Biochemist: The target is the LTD domain-containing protein from an Acidobacteriota bacterium, and the stretch used may be one domain of it. Target sequence: MLIVILNIPTHAHHAFGAEFDPNRPILLKGPIVRVEWVNPHTWIHVEVTADDGSKAIWMVEGGTPNTLLRRGLRRDYIQPGTVVVVDGYQSKDRTTRANARDLTFEDGRKFFMGSSGTGAPYDNDRR
Starting nanobody, numbered straight along the chain rather than by an antibody scheme: QVQLQESGGGLVQPGGSLRLSCAASGRTLSDANMSWFRQAPGKEREFVATALSIGGRTFYADSVQGRFTVSRDNAKNTVYLQMNSLKPEDTAVYYCAIFLVDYGGVRETYWGQGTQVTVSS

Folding the sequences together gives this model.
Amino acid sequence: MLIVILNIPTHAHHAFGAEFDPNRPILLKGPIVRVEWVNPHTWIHVEVTADDGSKAIWMVEGGTPNTLLRRGLRRDYIQPGTVVVVDGYQSKDRTTRANARDLTFEDGRKFFMGSSGTGAPYDNDRR
Amino acid sequence: QVQLQESGGGLVQPGGSLRLSCAASGRTLSDANMSWFRQAPGKEREFVATALSIGGRTFYADSVQGRFTVSRDNAKNTVYLQMNSLKPEDTAVYYCAIFLVDYGGVRETYWGQGTQVTVSS
């Protein structure tokens, strides 16, 4: 019996689940304070203000720079100071890190930020 | 393939109210963001309000905050804009916009034809 085949991570079909929790959906709103256009993931840093006025910086993971650019996410759209809404999933360690599904601007325009084929919940969406 | 039908515009006195509707058809729109924009003569089109597909979340331009309410009825594929305490400065053509991301991550945007709102004594 080849039980080892069921546990081989080289297929990466559950790479989302290695770091992020599909059962902890989050919705973040705030200004972008930093953008890192790096491989293998673009990171967007968003300052979120809680109801009590306290602030936290969330590190939001998206797809590779090339993937996001091919989807039409222009560099001038995501600059420090731009207010965005991120829906996605929090890290399993419950820190202020998230994997993004969609990035939405205040006027309603939206972009799919995720990486396909990672096992994330949005892999089943009609995107 | 998404068709938008706007209604509810007209002439109203300052301080009055109007309710705009935008009915959308052609596909399931539960994952779409639905927004209102407006354009006054000689000015650029500006954002008014948005109803996001997720979390019941809404956003408003500062100029309408507290006076306008956007809402959506997913069963009717319709977004509404309730406009209260109207001012002459609200005079504009109001446009409904629908924002989607299709299979493969490509953005889709649909605009209505616009409905005139005139606030005048």
């Amino acid at each position: 019996m080849l039980i080892v085949i069921l546990n081989i991570p080289t297929h990466a079909h559950h790479a989302f689940g290695a770091e992020f929790d599909p059962n902890r959906p989050i919705l973040l709103k705030g200004p972008i304070v930093r953008v890192e256009w790096v491989n293998p993931h673009t990171w967007i840093h968003v300052e979120v203000t809680a109801d009590d006025g306290s602030k936290a910086i969330w590190m939001v993971e998206g797809g590779t720079p090339n993937t996001l650019l091919r989807r039409g996410l222009r560099r001038d759209y995501i600059q420090p100071g731009t207010v965005v809404v991120v829906d996605g999933y929090q890290s399993k360690d419950r820190t202020t890190r998230a994997n993004a599904r969609d990035l939405t601007f205040e006027d309603g325009r939206k972009f799919f930020m995720g990486s396909s084929g990672t096992g994330a919940p949005y892999d089943n969406d009609r995107r | 393939q998404v068709q938008l039908q706007e209604s509810g515009g007209g002439l109203v006195q300052p301080g009055g109210s109007l309710r705009l509707s935008c009915a959308a058809s052609g596909r399931t729109l539960s994952d779409a963001n639905m927004s209102w924009f407006r354009q006054a003569p000689g000015k650029e089109r500006e954002f008014v309000a948005t109803a996001l597909s997720i979390g019941g979340r809404t956003f408003y331009a500062d100029s309408v905050q507290g006076r306008f309410t956007v809402s959506r009825d997913n069963a009717k594929n319709t977004v509404y804009l309730q406009m209260n305490s109207l001012k002459p400065e609200d005079t504009a053509v109001y446009y409904c916009a629908i924002f989607l991301v299709d299979y493969g991550g490509v953005r889709e945007t649909y605009w209505g034809q616009g409905t005139q709102v005139t606030v005048s004594s």
Whatever is said here about binding rests on a computed estimate of the interface, and the structures are computed too; none of it has been measured. The first mutant has leucine in place of Ile54 in CDR2 and tyrosine in place of Arg107 in CDR3. How does it fare against the starting design?

Structural biologist: It is expected to reduce affinity by a large margin, so the starting design remains the working design. There, the binder's Ile54 packs against the target's Asp87, and its Arg107 lies against the target's Phe111. With both mutations the model no longer settles on a reliable placement, so no new contacts can be read. The old contacts don't explain so large a drop, since leucine and tyrosine could both still pack.

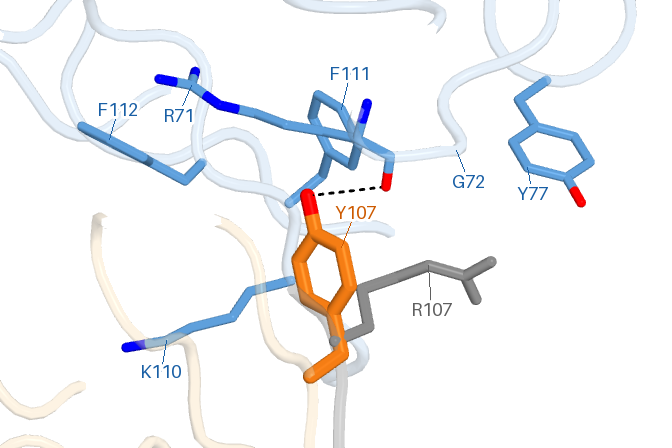
Close-up of tyrosine in place of the binder's Arg107, with the old side chain gray, the new one orange and target residues, including Arg71, Lys110 and Phe111, blue. Only one of the repeated predictions is pictured each time, with dashes for its possible hydrogen bonds; only those that persist from model to model count as bonds in the text.

Biochemist: The next mutant carries three mutations: threonine in place of Asn33 and tyrosine in place of Ser35, both in CDR1, and phenylalanine in place of Leu100 in CDR3. What happens?

Structural biologist: Predicted affinity is much lower, and the working design stays as it was. In it, the side chain of Asn33 hydrogen-bonds to the target's Thr104 and to the backbone of Gly108, which it also packs against. Ser35 hydrogen-bonds to the backbone of the target's Asp107, while Leu100 only grazes Lys110. None of these contacts can be traced in the mutant, whose pose is uncertain. One likely factor is size: tyrosine is far bulkier than the serine it replaces.

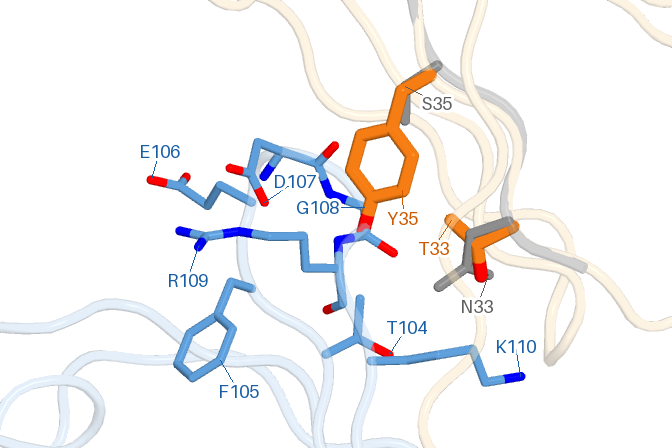
Close-up of tyrosine in place of Ser35 and threonine in place of Asn33, laid onto the earlier design's pose, with target residues Thr104, Asp107 and Gly108 among those drawn.

Biochemist: Now take histidine in place of Asn33, arginine in place of Ser53 in CDR2, and serine in place of Gly104 in CDR3. Does the modelled interaction get stronger or weaker?

Structural biologist: Much weaker, so nothing is carried forward. Asn33 has the hydrogen bonds and packing already described; Ser53 makes slight contact with the target's Lys110, and Gly104 with its Arg71. The mutant gives no dependable pose to compare. Arginine at 53 would bring a positive charge near the positive Lys110, which may contribute, though the three mutations can't be separated.

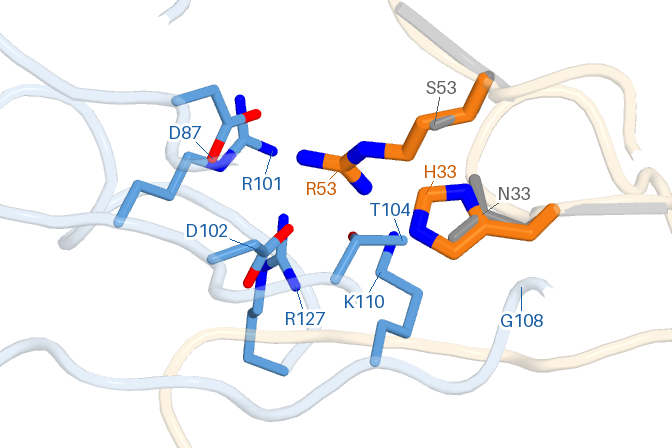
Close-up of histidine in place of Asn33 and arginine in place of Ser53, laid onto the earlier design's pose, with target residues Thr104, Gly108 and Lys110 among those drawn.

Biochemist: The following mutant has aspartate in place of Asn33, serine in place of Phe99 and glutamate in place of Asp102, the last two in CDR3. What is the predicted effect?

Structural biologist: Strongly negative, and the working design is unchanged. Besides the role of Asn33, the ring of Phe99 packs on the target's Gly108 and Arg109, and Asp102 lies at the edge of contact with Arg126 and Arg127. In the mutant the binder's position can't be modelled with confidence. Serine is small and polar, so it probably can't replace the packing surface of phenylalanine.

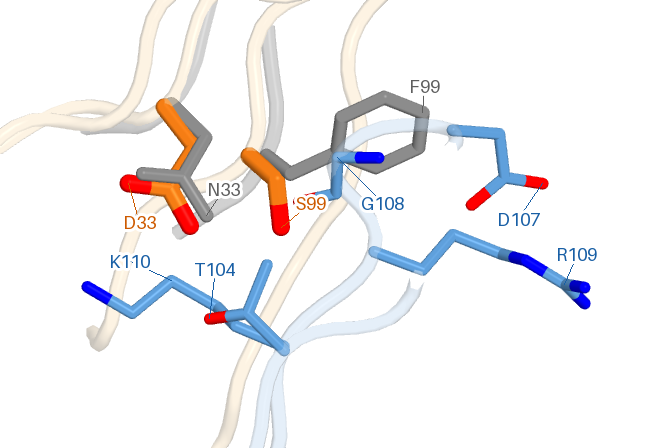
Close-up of aspartate in place of Asn33 and serine in place of Phe99, laid onto the earlier design's pose, with target residues Thr104, Gly108 and Arg109 among those drawn.

Biochemist: What about asparagine in place of Ser35, together with glutamate in place of Tyr103 in CDR3?

Structural biologist: This mutant is expected to reduce affinity sharply, and it is set aside. The working design uses Ser35 to hydrogen-bond to the backbone of the target's Asp107, and Tyr103 to pack on the target's Arg127. Neither contact can be followed into the mutant, because its pose is unreliable. Asparagine can still hydrogen-bond but is larger than serine, so crowding at 35 is a possible reason.

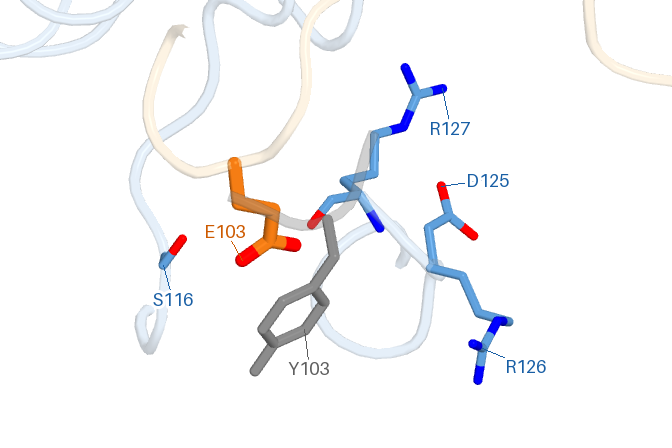
Close-up of glutamate in place of Tyr103, laid onto the earlier design's pose, with target residues Ser116, Asp125, Arg126 and Arg127 drawn.

Biochemist: Consider phenylalanine in place of Thr50 in CDR2 and serine in place of Gly105 in CDR3.

Structural biologist: The modelled interaction gets far weaker, leaving the working design in place. Thr50 sits lightly against the target's Glu106, Asp107 and Gly108, and Gly105 lightly against Arg71 and Phe112. Once both are changed, the model offers no trustworthy arrangement of the two proteins. Phenylalanine is much larger than threonine and can't hydrogen-bond through its side chain, so it may suit this polar stretch poorly.

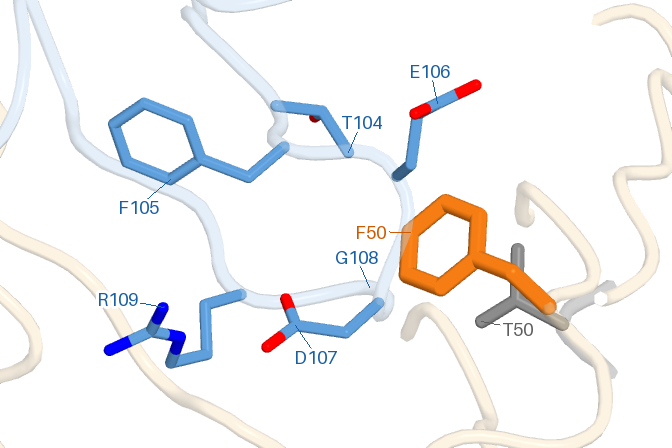
Close-up of phenylalanine in place of Thr50, laid onto the earlier design's pose, with target residues Glu106, Asp107 and Gly108 among those drawn.

Biochemist: The next mutant combines glycine in place of Asn33, glutamine in place of Ile54 and threonine in place of Tyr103. Where does it land?

Structural biologist: Well below the working design in predicted affinity, so that design is kept. All three replaced residues touch the target: Asn33 at Thr104 and Gly108, Ile54 at Asp87, and Tyr103 at Arg127. The mutant's own contacts can't be assigned. Glycine has no side chain with which to hold Gly108, which may account for part of the loss.

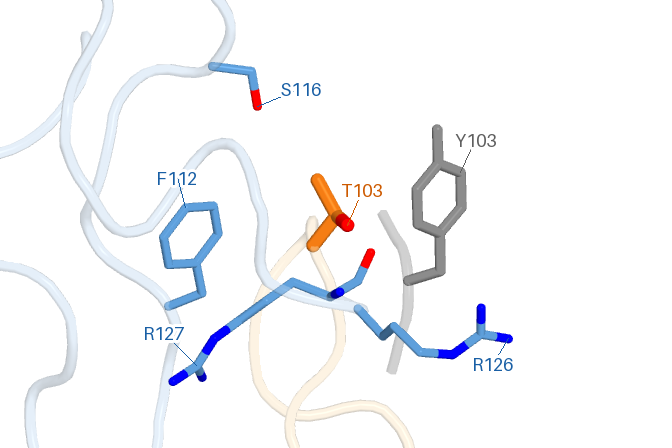
Close-up of threonine in place of Tyr103, laid onto the earlier design's pose, with target residues Phe112, Ser116, Arg126 and Arg127 drawn.

Biochemist: Here the changes are milder on paper: serine in place of Thr50 and leucine in place of Phe99. Is the effect positive or negative?

Structural biologist: Negative, and again by a wide margin; the working design stands. Thr50 has its light contacts with Glu106, Asp107 and Gly108 of the target, and Phe99 packs on Gly108 and Arg109. The model can't place the mutant securely. Leucine is hydrophobic but not aromatic, so the flat ring at 99 may matter, although the change at 50 could be to blame instead.

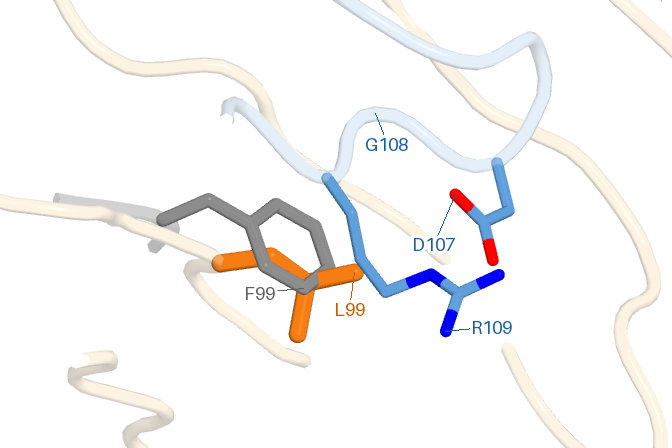
Close-up of leucine in place of Phe99, with target residues Asp107, Gly108 and Arg109 drawn.

Biochemist: Next come serine in place of Gly55 in CDR2 and glutamine in place of Leu100 in CDR3. How does that pair do?

Structural biologist: Predicted affinity drops heavily, and neither mutation is retained. Gly55 only brushes the target's Leu27, and Leu100 only brushes Lys110. The mutant has no pose firm enough to interpret, and such slight starting contacts don't explain the size of the loss.

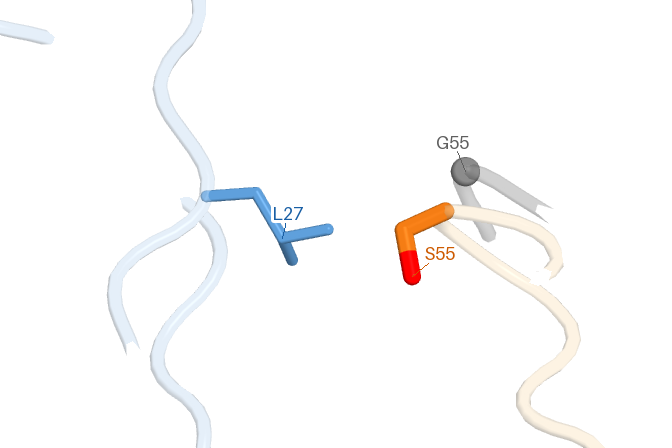
Close-up of serine in place of Gly55, laid onto the earlier design's pose, with target residue Leu27 drawn.

Biochemist: Now isoleucine in place of Arg57 in CDR2 and leucine in place of Val101 in CDR3. What do the predictions say?

Structural biologist: This mutant is expected to enhance affinity greatly, and it becomes the working design. Arg57 packs only on the target's Leu27, whereas Ile57 reaches both Leu27 and Val85. Leu101 keeps the contacts of Val101 with Lys110, Phe111 and Phe112. Nearby, the binder's Thr50 now packs on Asp107, Leu52 on Thr104 and Phe59 on Val83. A hydrophobic side chain probably suits Leu27 and Val85 better than a charged one, but the pair arrived together, so the gain can't be assigned to either.

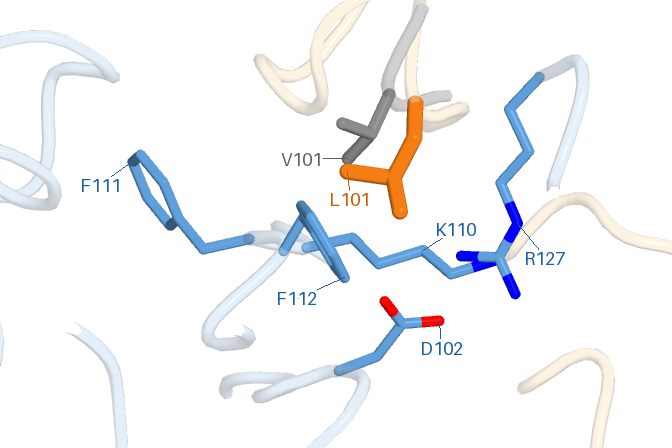
Close-up of leucine in place of Val101, with target residues Asp102, Lys110, Phe111, Phe112 and Arg127 drawn.

Biochemist: Building on Ile57 and Leu101, the next mutant has aspartate in place of Ser35 and arginine in place of Gly104. What is the outcome?

Structural biologist: A much lower predicted affinity, so the design with Ile57 and Leu101 carries on. In it, Ser35 hydrogen-bonds to the backbone of the target's Asp107, and Gly104 just touches Arg71. The mutant's placement is too uncertain to show what replaces them. Aspartate would put a negative charge beside the target's acidic Asp107, a plausible source of repulsion.

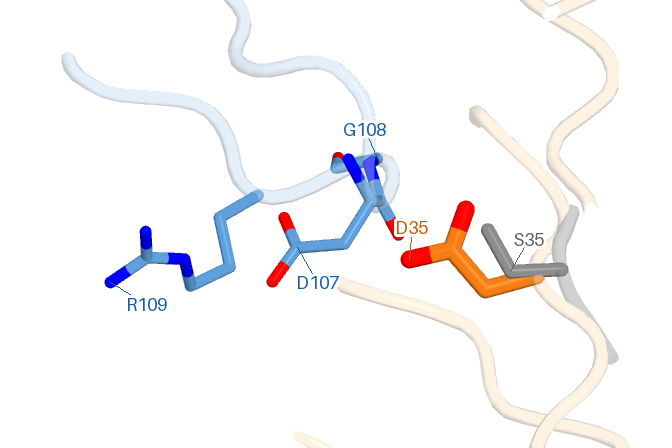
Close-up of aspartate in place of Ser35, laid onto the earlier design's pose, with target residues Asp107, Gly108 and Arg109 drawn.

Biochemist: Glycine in place of Asn33 returns on the new background, this time with tyrosine in place of Val106 in CDR3. Does it help or hurt?

Structural biologist: It is expected to reduce affinity, plainly though less drastically than the previous mutant, and the working design doesn't change. Asn33 hydrogen-bonds to the backbone of the target's Gly108 and packs on it; Gly33 has no lasting contact with the target. Val106 has a slight touch on Arg71, which Tyr106 loses. The missing side chain at 33 is a likely contributor, with the share of Tyr106 unknown.

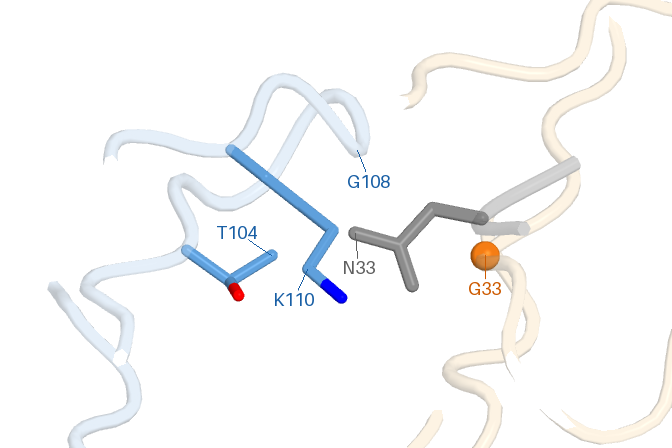
Close-up of glycine in place of Asn33, with target residues Thr104, Gly108 and Lys110 drawn.

Biochemist: Then there is phenylalanine in place of Ile57, paired with arginine in place of Gly105. How does this compare with the working design?

Structural biologist: The modelled interaction is far weaker, and Ile57 and Gly105 stay. Yet contacts are added: Phe57 packs on the target's Lys29 as well as Leu27 and Val85, Arg105 packs on Arg71, and the binder's Tyr103 gains Phe112. Against that, the hydrogen bond from the backbone of the binder's Asp31 to Lys110 is lost. Two positive arginines side by side may repel each other, but contacts alone don't account for so large a drop.

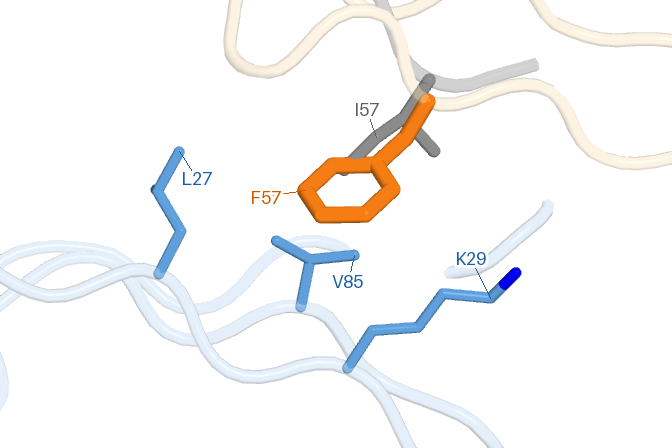
Close-up of phenylalanine in place of Ile57, with target residues Leu27, Lys29 and Val85 drawn.

Biochemist: The next mutant has threonine in place of Asn33 and isoleucine in place of Val106. Which way does it go?

Structural biologist: Predicted affinity is higher, a plain gain, and both mutations join the working design. Asn33 gives up its hydrogen bond to the backbone of Gly108, but Thr33 packs on both Gly108 and Lys110 of the target. Ile106 has no steady contact, where Val106 had a faint one with Arg71, and the binder's Arg107 now packs on Lys110 too. Threonine is small and partly hydrophobic, so its packing may make up for the lost bond. The gain still belongs to the pair.

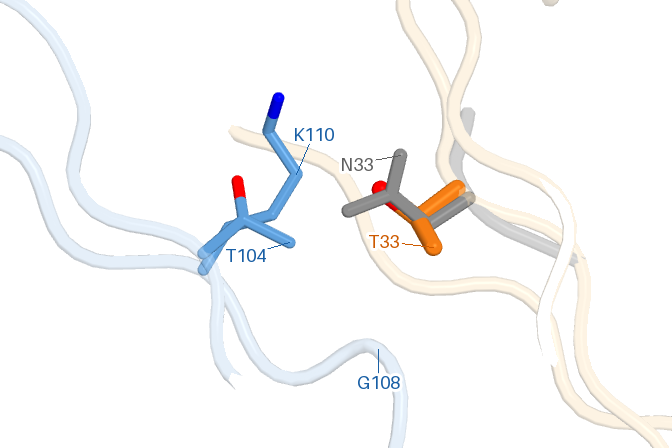
Close-up of threonine in place of Asn33, with target residues Thr104, Gly108 and Lys110 drawn.

Biochemist: With Thr33 and Ile106 in place, consider phenylalanine in place of Leu29 in CDR1, glutamate in place of Tyr103 and leucine in place of Arg107. What is the effect?

Structural biologist: The predicted effect is positive, again a plain improvement, and all three mutations are carried forward. Residue 29 has no steady contact before or after. Tyr103 lightly touches the target's Asp125, Arg126 and Arg127, while Glu103 forms a backbone-to-backbone hydrogen bond with Arg127. Arg107 packs on Lys110 and Phe111; Leu107 packs on Arg109 and Phe111. Elsewhere, Ile54 gains Asp87 and Ile106 gains Arg71, while Thr33 loses Lys110. The changes at 103 and 107 make the binder less positive near a target surface rich in arginine and lysine, which may help, but the three can't be told apart.

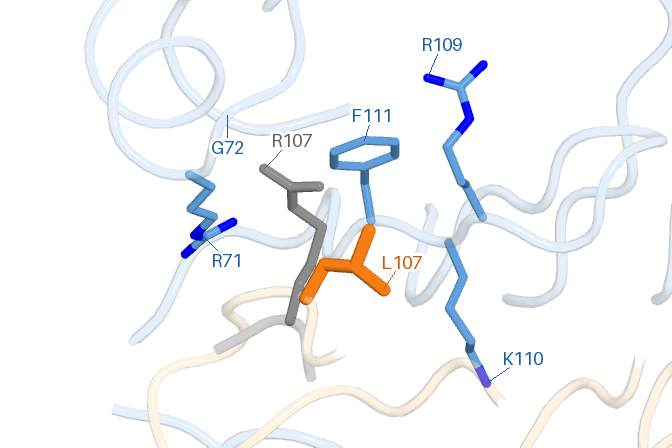
Close-up of leucine in place of Arg107, with target residues Arg71, Gly72, Arg109, Lys110 and Phe111 drawn.

Biochemist: Which design is the best overall, and what does this target want from a binder?

Structural biologist: The best is the working design as it now stands, with a large predicted gain over the start. Final sequence: QVQLQESGGGLVQPGGSLRLSCAASGRTFSDATMSWFRQAPGKEREFVATALSIGGITFYADSVQGRFTVSRDNAKNTVYLQMNSLKPEDTAVYYCAIFLLDEGGILETYWGQGTQVTVSS

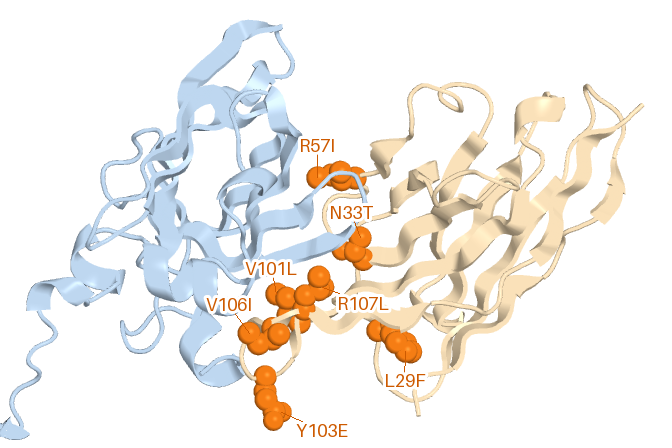
The whole final complex, with the target pale blue, the binder pale orange and the side chains that differ from the start shown as orange spheres.

In CDR1, the predictions favor a small side chain at 33 that can rest on the target's Gly108. Threonine is in the best design, and glycine loses the contact. They also favor serine at 35, hydrogen-bonded to the backbone of Asp107; tyrosine, asparagine and aspartate all did worse there, though always alongside other mutations. Asp31, never varied, is modelled in a salt bridge with the target's Arg101.

In CDR2, hydrophobic residues suit the patch around the target's Leu27, Val83 and Val85, where Leu52, Ile57 and Phe59 pack. Thr50 hydrogen-bonds to the backbone of Glu106 and Asp107, and neither phenylalanine nor serine did well in its place, each in company.

In CDR3, the predictions favor an aromatic ring at 99 against Gly108 and Arg109, and leucines at 101 and 107 along the stretch from Arg109 to Phe112. Ile106 packs on Arg71, and Glu103 bonds through its backbone to Arg127.

What to avoid is bulk at 35 and 50, and added positive charge near Arg71 and Lys110: the mutants with arginine at 53, 104 or 105 were all predicted to bind much more weakly. Each carried other mutations too, so that remains a strong hint, not a proven rule.